# Designing a minibinder against a translationally-controlled tumor protein homolog

The target is the translationally-controlled tumor protein homolog from Comatulida, the feather stars. The sequence used here may cover just one domain of it.

Target sequence: MIIYKDRFTGDEMFSDVLEFQKLPEDSVLFEFNTKKVSDKTDMSQVNIGANASAEEAAEEVEDVVTKDFEIVINHGVKLEESKPAKGEFKAYMKRHLKKLYEELVKEVGQEKADIFKKNATSAAQQIIKGYGDYDLYTGETADFNNEEEHCAVLLLNYRDDGTTPYFTGFKADFVEEKV

Starting minibinder, 69 residues: QPPYPPPTPEEALLLKILRRAFRQLGRPFASLDEAYEAALDAADDPRELEVVRRRFPLRDYPAFREVLQ

A model of the two together, with the target as the first chain:
Amino acid sequence: MIIYKDRFTGDEMFSDVLEFQKLPEDSVLFEFNTKKVSDKTDMSQVNIGANASAEEAAEEVEDVVTKDFEIVINHGVKLEESKPAKGEFKAYMKRHLKKLYEELVKEVGQEKADIFKKNATSAAQQIIKGYGDYDLYTGETADFNNEEEHCAVLLLNYRDDGTTPYFTGFKADFVEEKV
Amino acid sequence: QPPYPPPTPEEALLLKILRRAFRQLGRPFASLDEAYEAALDAADDPRELEVVRRRFPLRDYPAFREVLQ
């Protein structure tokens, strides 16, 4: 199993058990479909109080059990409840892509980093154009509002069917750890 | 129980608009009337506006209930 961590904060963000969508190999983004799952901690709380019938107990389990996206439950990724304004997100993206470019120059050389810069600028423009349709998620220890700290983001949207949620993010923001 | 039929393209667009409206409001809608007005305000172009006016409220199924709560 491979765990993907935010390259800046070290936060565990997602794993390779997710259904990644096939994108062009030179895409700077990845996407994976997701779904809401039950929190195992909430399931243990229900077991304490049930003297009810099986049908009543099943209904109470559904009402009590917290459901959230897989990466929230499994990795502690969190929704930014006070969604940054579009201008704040644009400023974040400009600083962030500059930092990613600088790291990529060190890691893979200027030629490959320049390809990233061109493609990432285009991808960022498309994300910003549709910003109203995204929710913003960050790692457990990330402080999105601290400009002295860099962090990766995962952006939640829905597929054209209206009901399938997915996350997208920049490939360059994440590092692999085999476990 | 059989699964709900998938949304039509116009229903899927209305769901998208309602999610955008929910994010702009920052709290659950107090009523269907509030959800309708918020969806009108959240529509980005004339096609989205027309879909809101024609298709609101959506038929009863889980994705629609989730957005309105």

The site on the target is rich in aspartate. It includes the stretch from Gly132 to Asp135, the strand residues Lys36 and Tyr158, and a loop carrying Asp161, Gly162 and Thr163. The starting binder meets it mainly through helix 1, with further contacts from the N-terminal loop and helix 4.

All structures here are predicted, and each verdict on binding comes from scoring their interfaces, with nothing measured in the laboratory. Each step changes the current lead, the best design so far, and is compared with it.

## Helix 1 and helix 4

Problem 1. What does A12H/R19L/E66Y do to the starting design?

Solution. The variant is predicted to bind far worse and is dropped. In the starting binder, Ala12 rests against target Asp161, Arg19 lies against target Tyr158 and hydrogen-bonds to the Gly162 backbone, and Glu66 forms a salt bridge with target Lys36. Leucine cannot supply that hydrogen bond, nor tyrosine that charge. The variant cannot be placed reliably on the target, however, and no single change can be blamed.

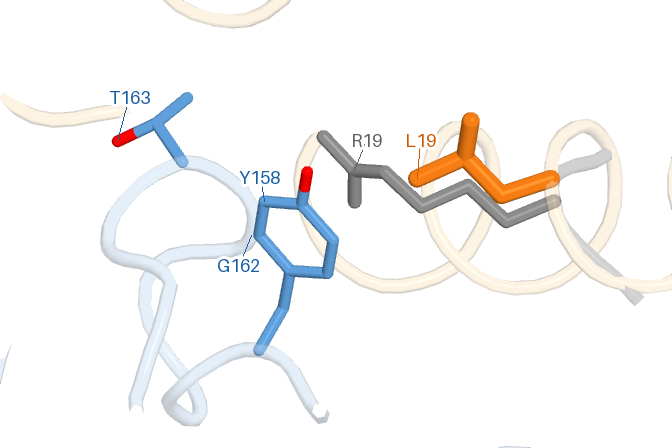
R19L is overlaid on the earlier design's pose, with the old side chain in gray, the new one in orange, and target Tyr158, Gly162 and Thr163 in blue. Throughout, dashed lines are the polar contacts of just the one model drawn; a bond that most other predictions lack is treated as absent in the text.

Problem 2. How does A12E, in helix 1, fare alone?

Solution. It is far inferior by the score, so the starting design stays. The binder's alanine sets only a methyl group against target Asp161, and with glutamate no dependable binding mode emerges. A larger side chain probably lacks room beside this loop, and a negative charge near aspartate may add to the cost.

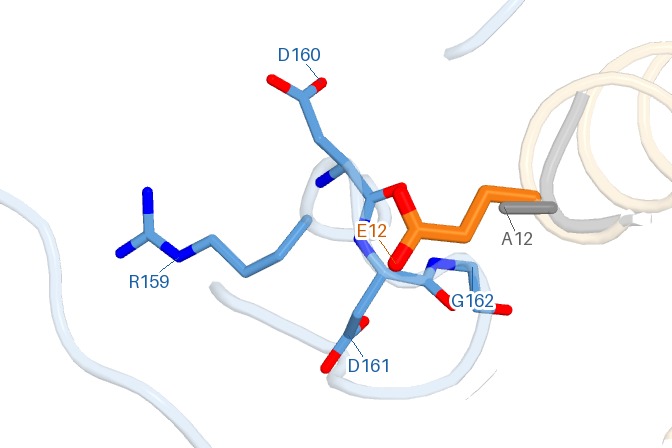
A12E is overlaid on the earlier pose beside target Arg159, Asp160, Asp161 and Gly162.

Problem 3. What follows from K16R, which exchanges basic side chains in helix 1?

Solution. The design is predicted to bind better and becomes the current lead. Like the lysine, binder Arg16 lies against target Asp133 and forms a salt bridge with it. It also hydrogen-bonds to target Asn157 and the backbone of Tyr158. Arginine's longer reach and broad guanidinium group plausibly account for the gain, at least in this sequence background.

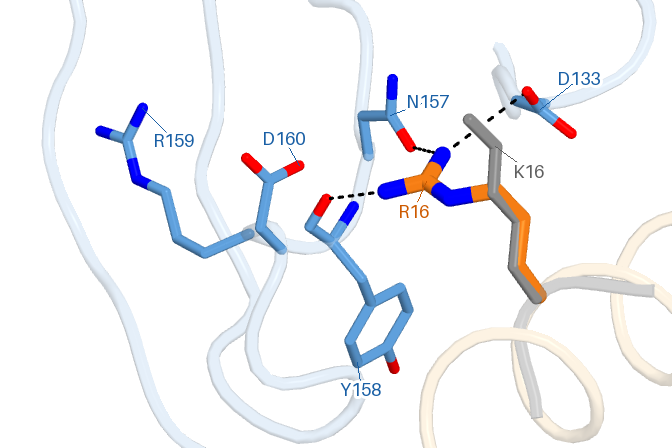
K16R is shown with target Asp133, Asn157, Tyr158, Arg159 and Asp160.

Problem 4. What about the opposite exchange, R23K, two turns along the helix?

Solution. This change is far superior by the score and is carried forward. Binder Arg23 touches target Asp133, Tyr134 and Asp135 and forms a salt bridge with Asp135, but it also sits near the positive target Lys83. Lys23 keeps the packing and the bridge, loses a hydrogen bond to the Asp133 backbone, and no longer crowds Lys83. Binder Arg16 meanwhile gains a salt bridge with target Asp160. Reduced repulsion and the new bridge may both contribute.

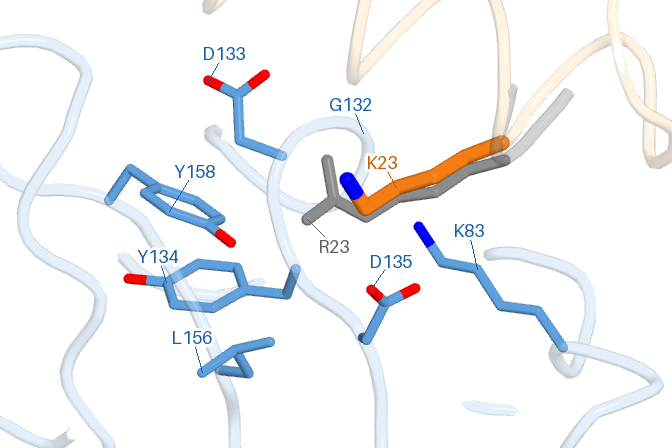
R23K is shown among target residues including Lys83, Asp133, Tyr134 and Asp135.

## In and around the contact surface

Problem 5. How does F22R, in helix 1, affect the current lead?

Solution. Predicted binding is about the same, and the change is not kept. Neither phenylalanine nor arginine at binder position 22 makes lasting contact with the target, which may be why the added charge achieves little despite the acidic site.

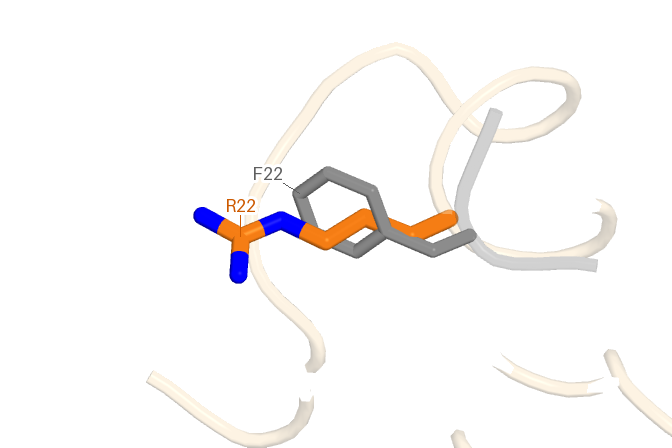
F22R is shown with no target residue near enough to draw.

Problem 6. What happens with P7E, in the binder's N-terminal loop?

Solution. The variant is predicted to bind much worse and is set aside. Binder Pro7 sits against target Thr163, whereas the glutamate variant has no trustworthy placement. Proline's ring both restricts the backbone and offers a compact nonpolar surface, and losing either could matter.

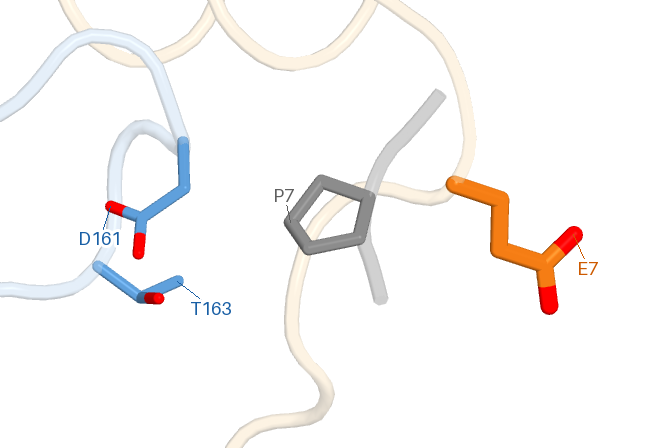
P7E is shown near target Asp161 and Thr163.

Problem 7. Where does R19I/R20E/E66L, spanning helices 1 and 4, leave the design?

Solution. By the score it is far inferior, and the current lead stands. In that lead, binder Arg20 touches target Gly132 and pairs with Asp133, so glutamate here would bring like charges together. Isoleucine cannot reproduce binder Arg19's hydrogen bond to target Gly162, nor leucine binder Glu66's bridge to target Lys36. Any of these could hurt, but the modelled complex is too uncertain to show new contacts.

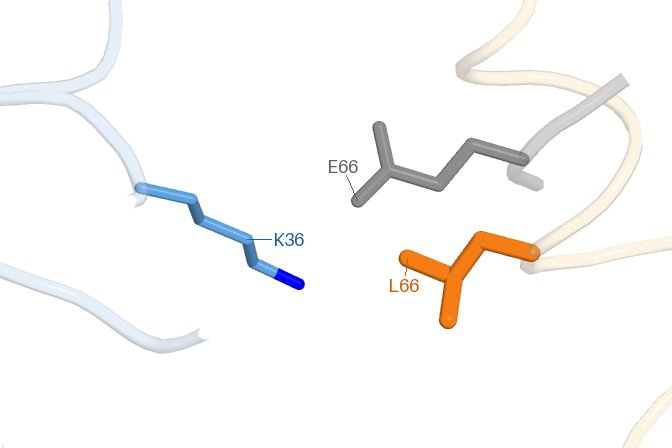
E66L is overlaid on the earlier pose next to target Lys36.

Problem 8. What comes of F22R/D44E/Y61H, which alters helix 1 and two loop positions?

Solution. The combination is predicted to bind better, and all three changes enter the current lead. None of the old residues contacts the target consistently, nor do the new Arg22 and Glu44, while binder His61 only grazes target Thr163. The contacts do not explain the gain. F22R alone is neutral in step 5, and the other changes are never tested separately.

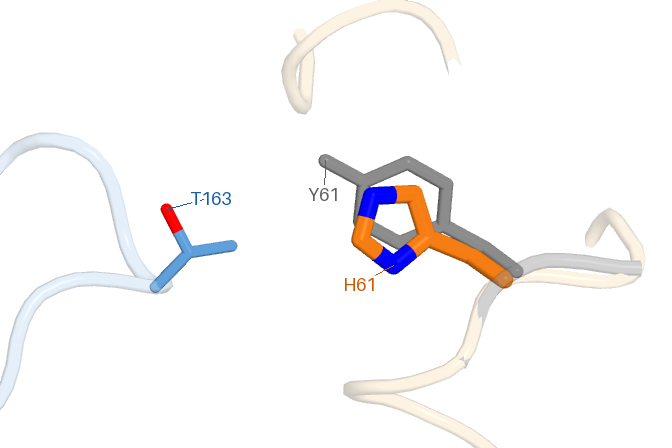
Y61H is shown with target Thr163.

## The face toward the target's Tyr158 to Thr163 stretch

Problem 9. How does A12L, a nonpolar change in helix 1, compare?

Solution. It is predicted to bind far worse and is discarded. Binder Ala12 lies against target Asp161, but with leucine the binder finds no convincing position. Since uncharged leucine shares the fate of glutamate in step 2, limited space is a likelier explanation than charge alone.

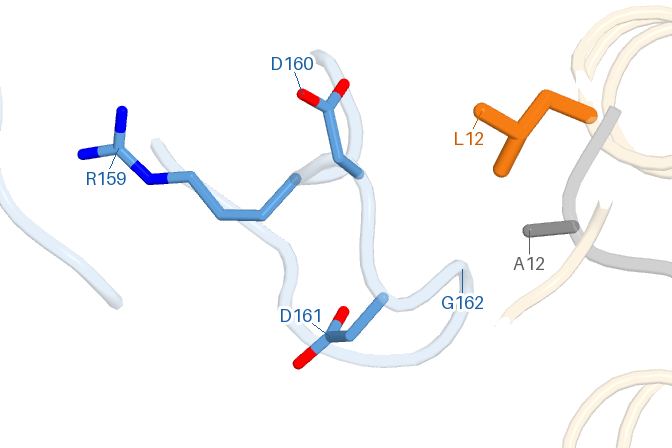
A12L is shown beside target Arg159, Asp160, Asp161 and Gly162.

Problem 10. What does P7R do in the N-terminal loop?

Solution. The result is greatly inferior by the score, so proline stays. The lead's contact between binder Pro7 and target Thr163 gives way to an uncertain complex. Both charges have now fared poorly here, suggesting that proline's shape or stiffness is what counts.

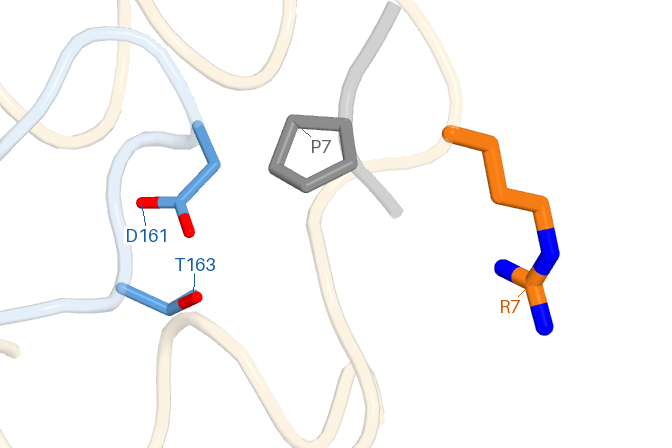
P7R is shown near target Asp161 and Thr163.

Problem 11. What happens when R16K restores the original residue in helix 1?

Solution. The score is essentially unchanged, and the current lead retains arginine. Binder Lys16 keeps the packing and salt bridge with target Asp133, but loses the bridge to Asp160 and the hydrogen bonds to Asn157 and the Tyr158 backbone. The contacts do not explain why this costs so little. The advantage seen in step 3 may depend on the rest of the binder, which has since changed.

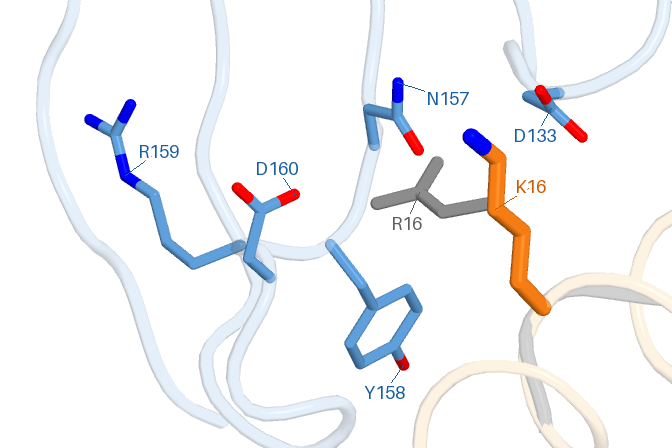
R16K is shown with target Asp133, Asn157, Tyr158, Arg159 and Asp160.

Problem 12. How does the design respond to L15T, in helix 1?

Solution. It is predicted to bind much worse, and leucine is retained. Binder Leu15 covers target Gly162, whose lack of a side chain allows a close approach to the backbone. The threonine variant has no reliable docked arrangement. Being shorter, more polar and branched near the backbone, threonine may miss that surface or unsettle the helix.

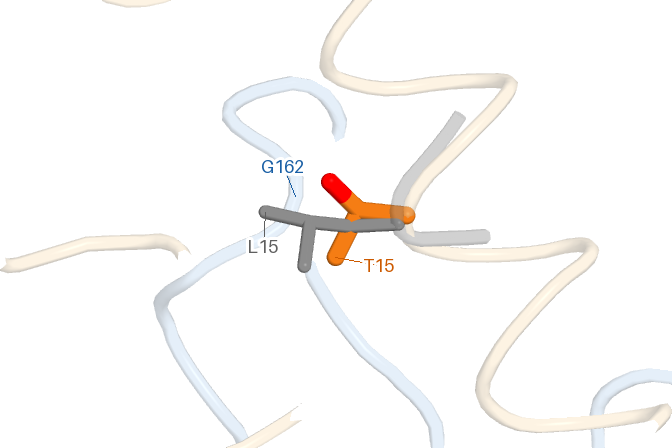
L15T is shown with target Gly162.

Problem 13. What is the effect of L15V/R19K/E66W, across helices 1 and 4?

Solution. This variant is far inferior by the score and goes no further. It replaces the binder residues that cover target Gly162, engage Tyr158 and the Gly162 backbone, and pair with Lys36, and its own placement is unclear. Valine and lysine are shorter than their predecessors and tryptophan is uncharged, but this step cannot separate their effects.

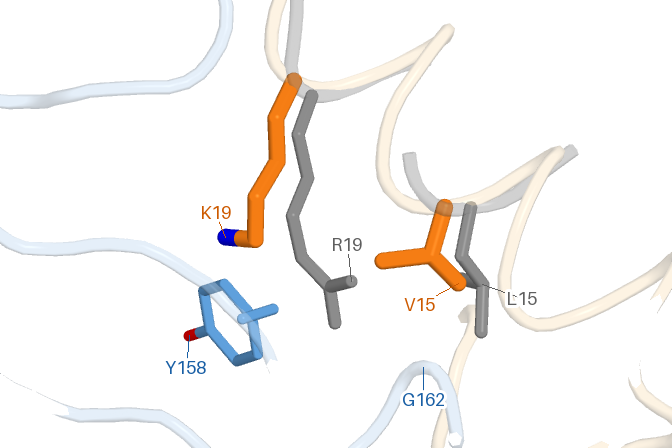
R19K and L15V are overlaid on the earlier pose beside target Tyr158 and Gly162.

Problem 14. What does R19K do by itself?

Solution. The design is predicted to bind far worse, so arginine remains. Binder Arg19 rests on target Tyr158 while donating a hydrogen bond to the Gly162 backbone. Lysine preserves the charge yet yields no credible complex, which suggests that the flat guanidinium group and its reach matter. Losing Arg19 could therefore be enough to explain steps 1, 7 and 13.

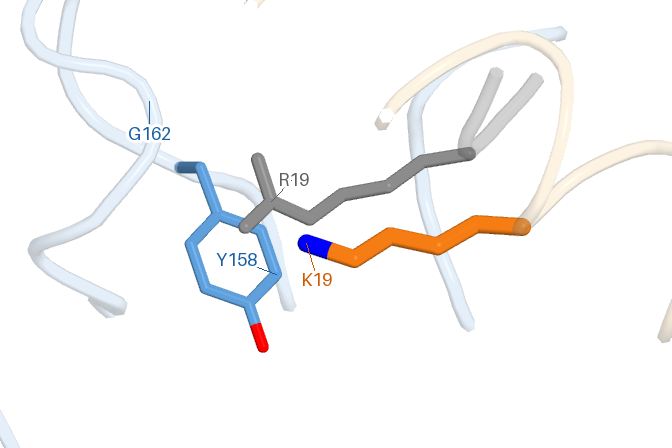
R19K is shown with target Tyr158 and Gly162.

## The binder's N-terminal loop

Problem 15. How does the loop change P5Q fare?

Solution. It is about level by the score and is not adopted. Neither proline nor glutamine at binder position 5 holds a contact with the target, which probably makes this position more forgiving than Pro7.

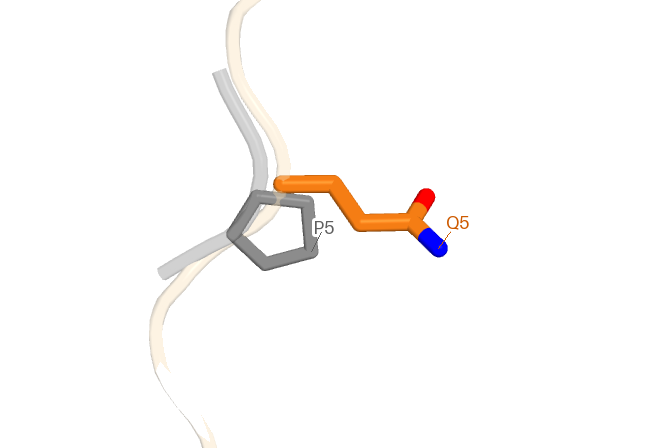
P5Q is shown with no target residue within drawing range.

## The whole interface

The best design comes from step 8 and carries K16R/F22R/R23K/D44E/Y61H. It is predicted to bind far better than the start, and its interface is modelled with confidence.

Final sequence: QPPYPPPTPEEALLLRILRRARKQLGRPFASLDEAYEAALDAAEDPRELEVVRRRFPLRDHPAFREVLQ

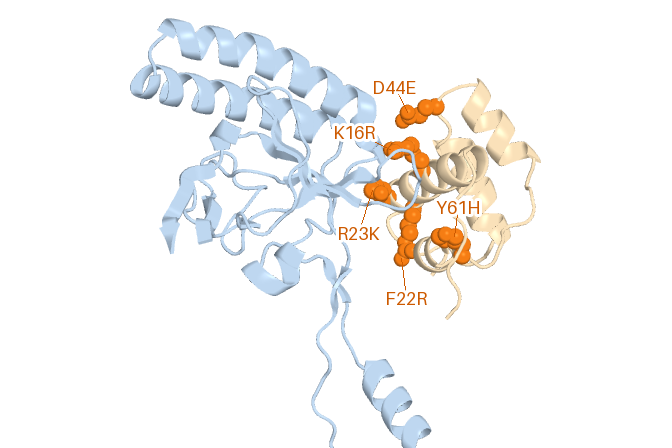
The final complex is shown with the target in pale blue, the binder in pale orange, and side chains that differ from the start as orange spheres.

The predictions favor a basic face on binder helix 1 against the target's aspartates. Binder Arg16 and Arg20 pair with target Asp133, although lysine serves about equally at position 16 in the final background. At position 23 they prefer lysine, which reaches target Asp135 without crowding Lys83. Binder Glu66 pairs with target Lys36, but like Arg20 it is never changed alone, so its individual worth is unknown.

Along the target's loop, the predictions favor particular shapes on the binder: rigid Pro7 against Thr163, small Ala12 against Asp161, nonpolar Leu15 over Gly162, and Arg19 spanning Tyr158 and the Gly162 backbone. They argue against charged replacements at position 7, larger side chains at 12, threonine at 15, and even the conservative change to lysine at 19.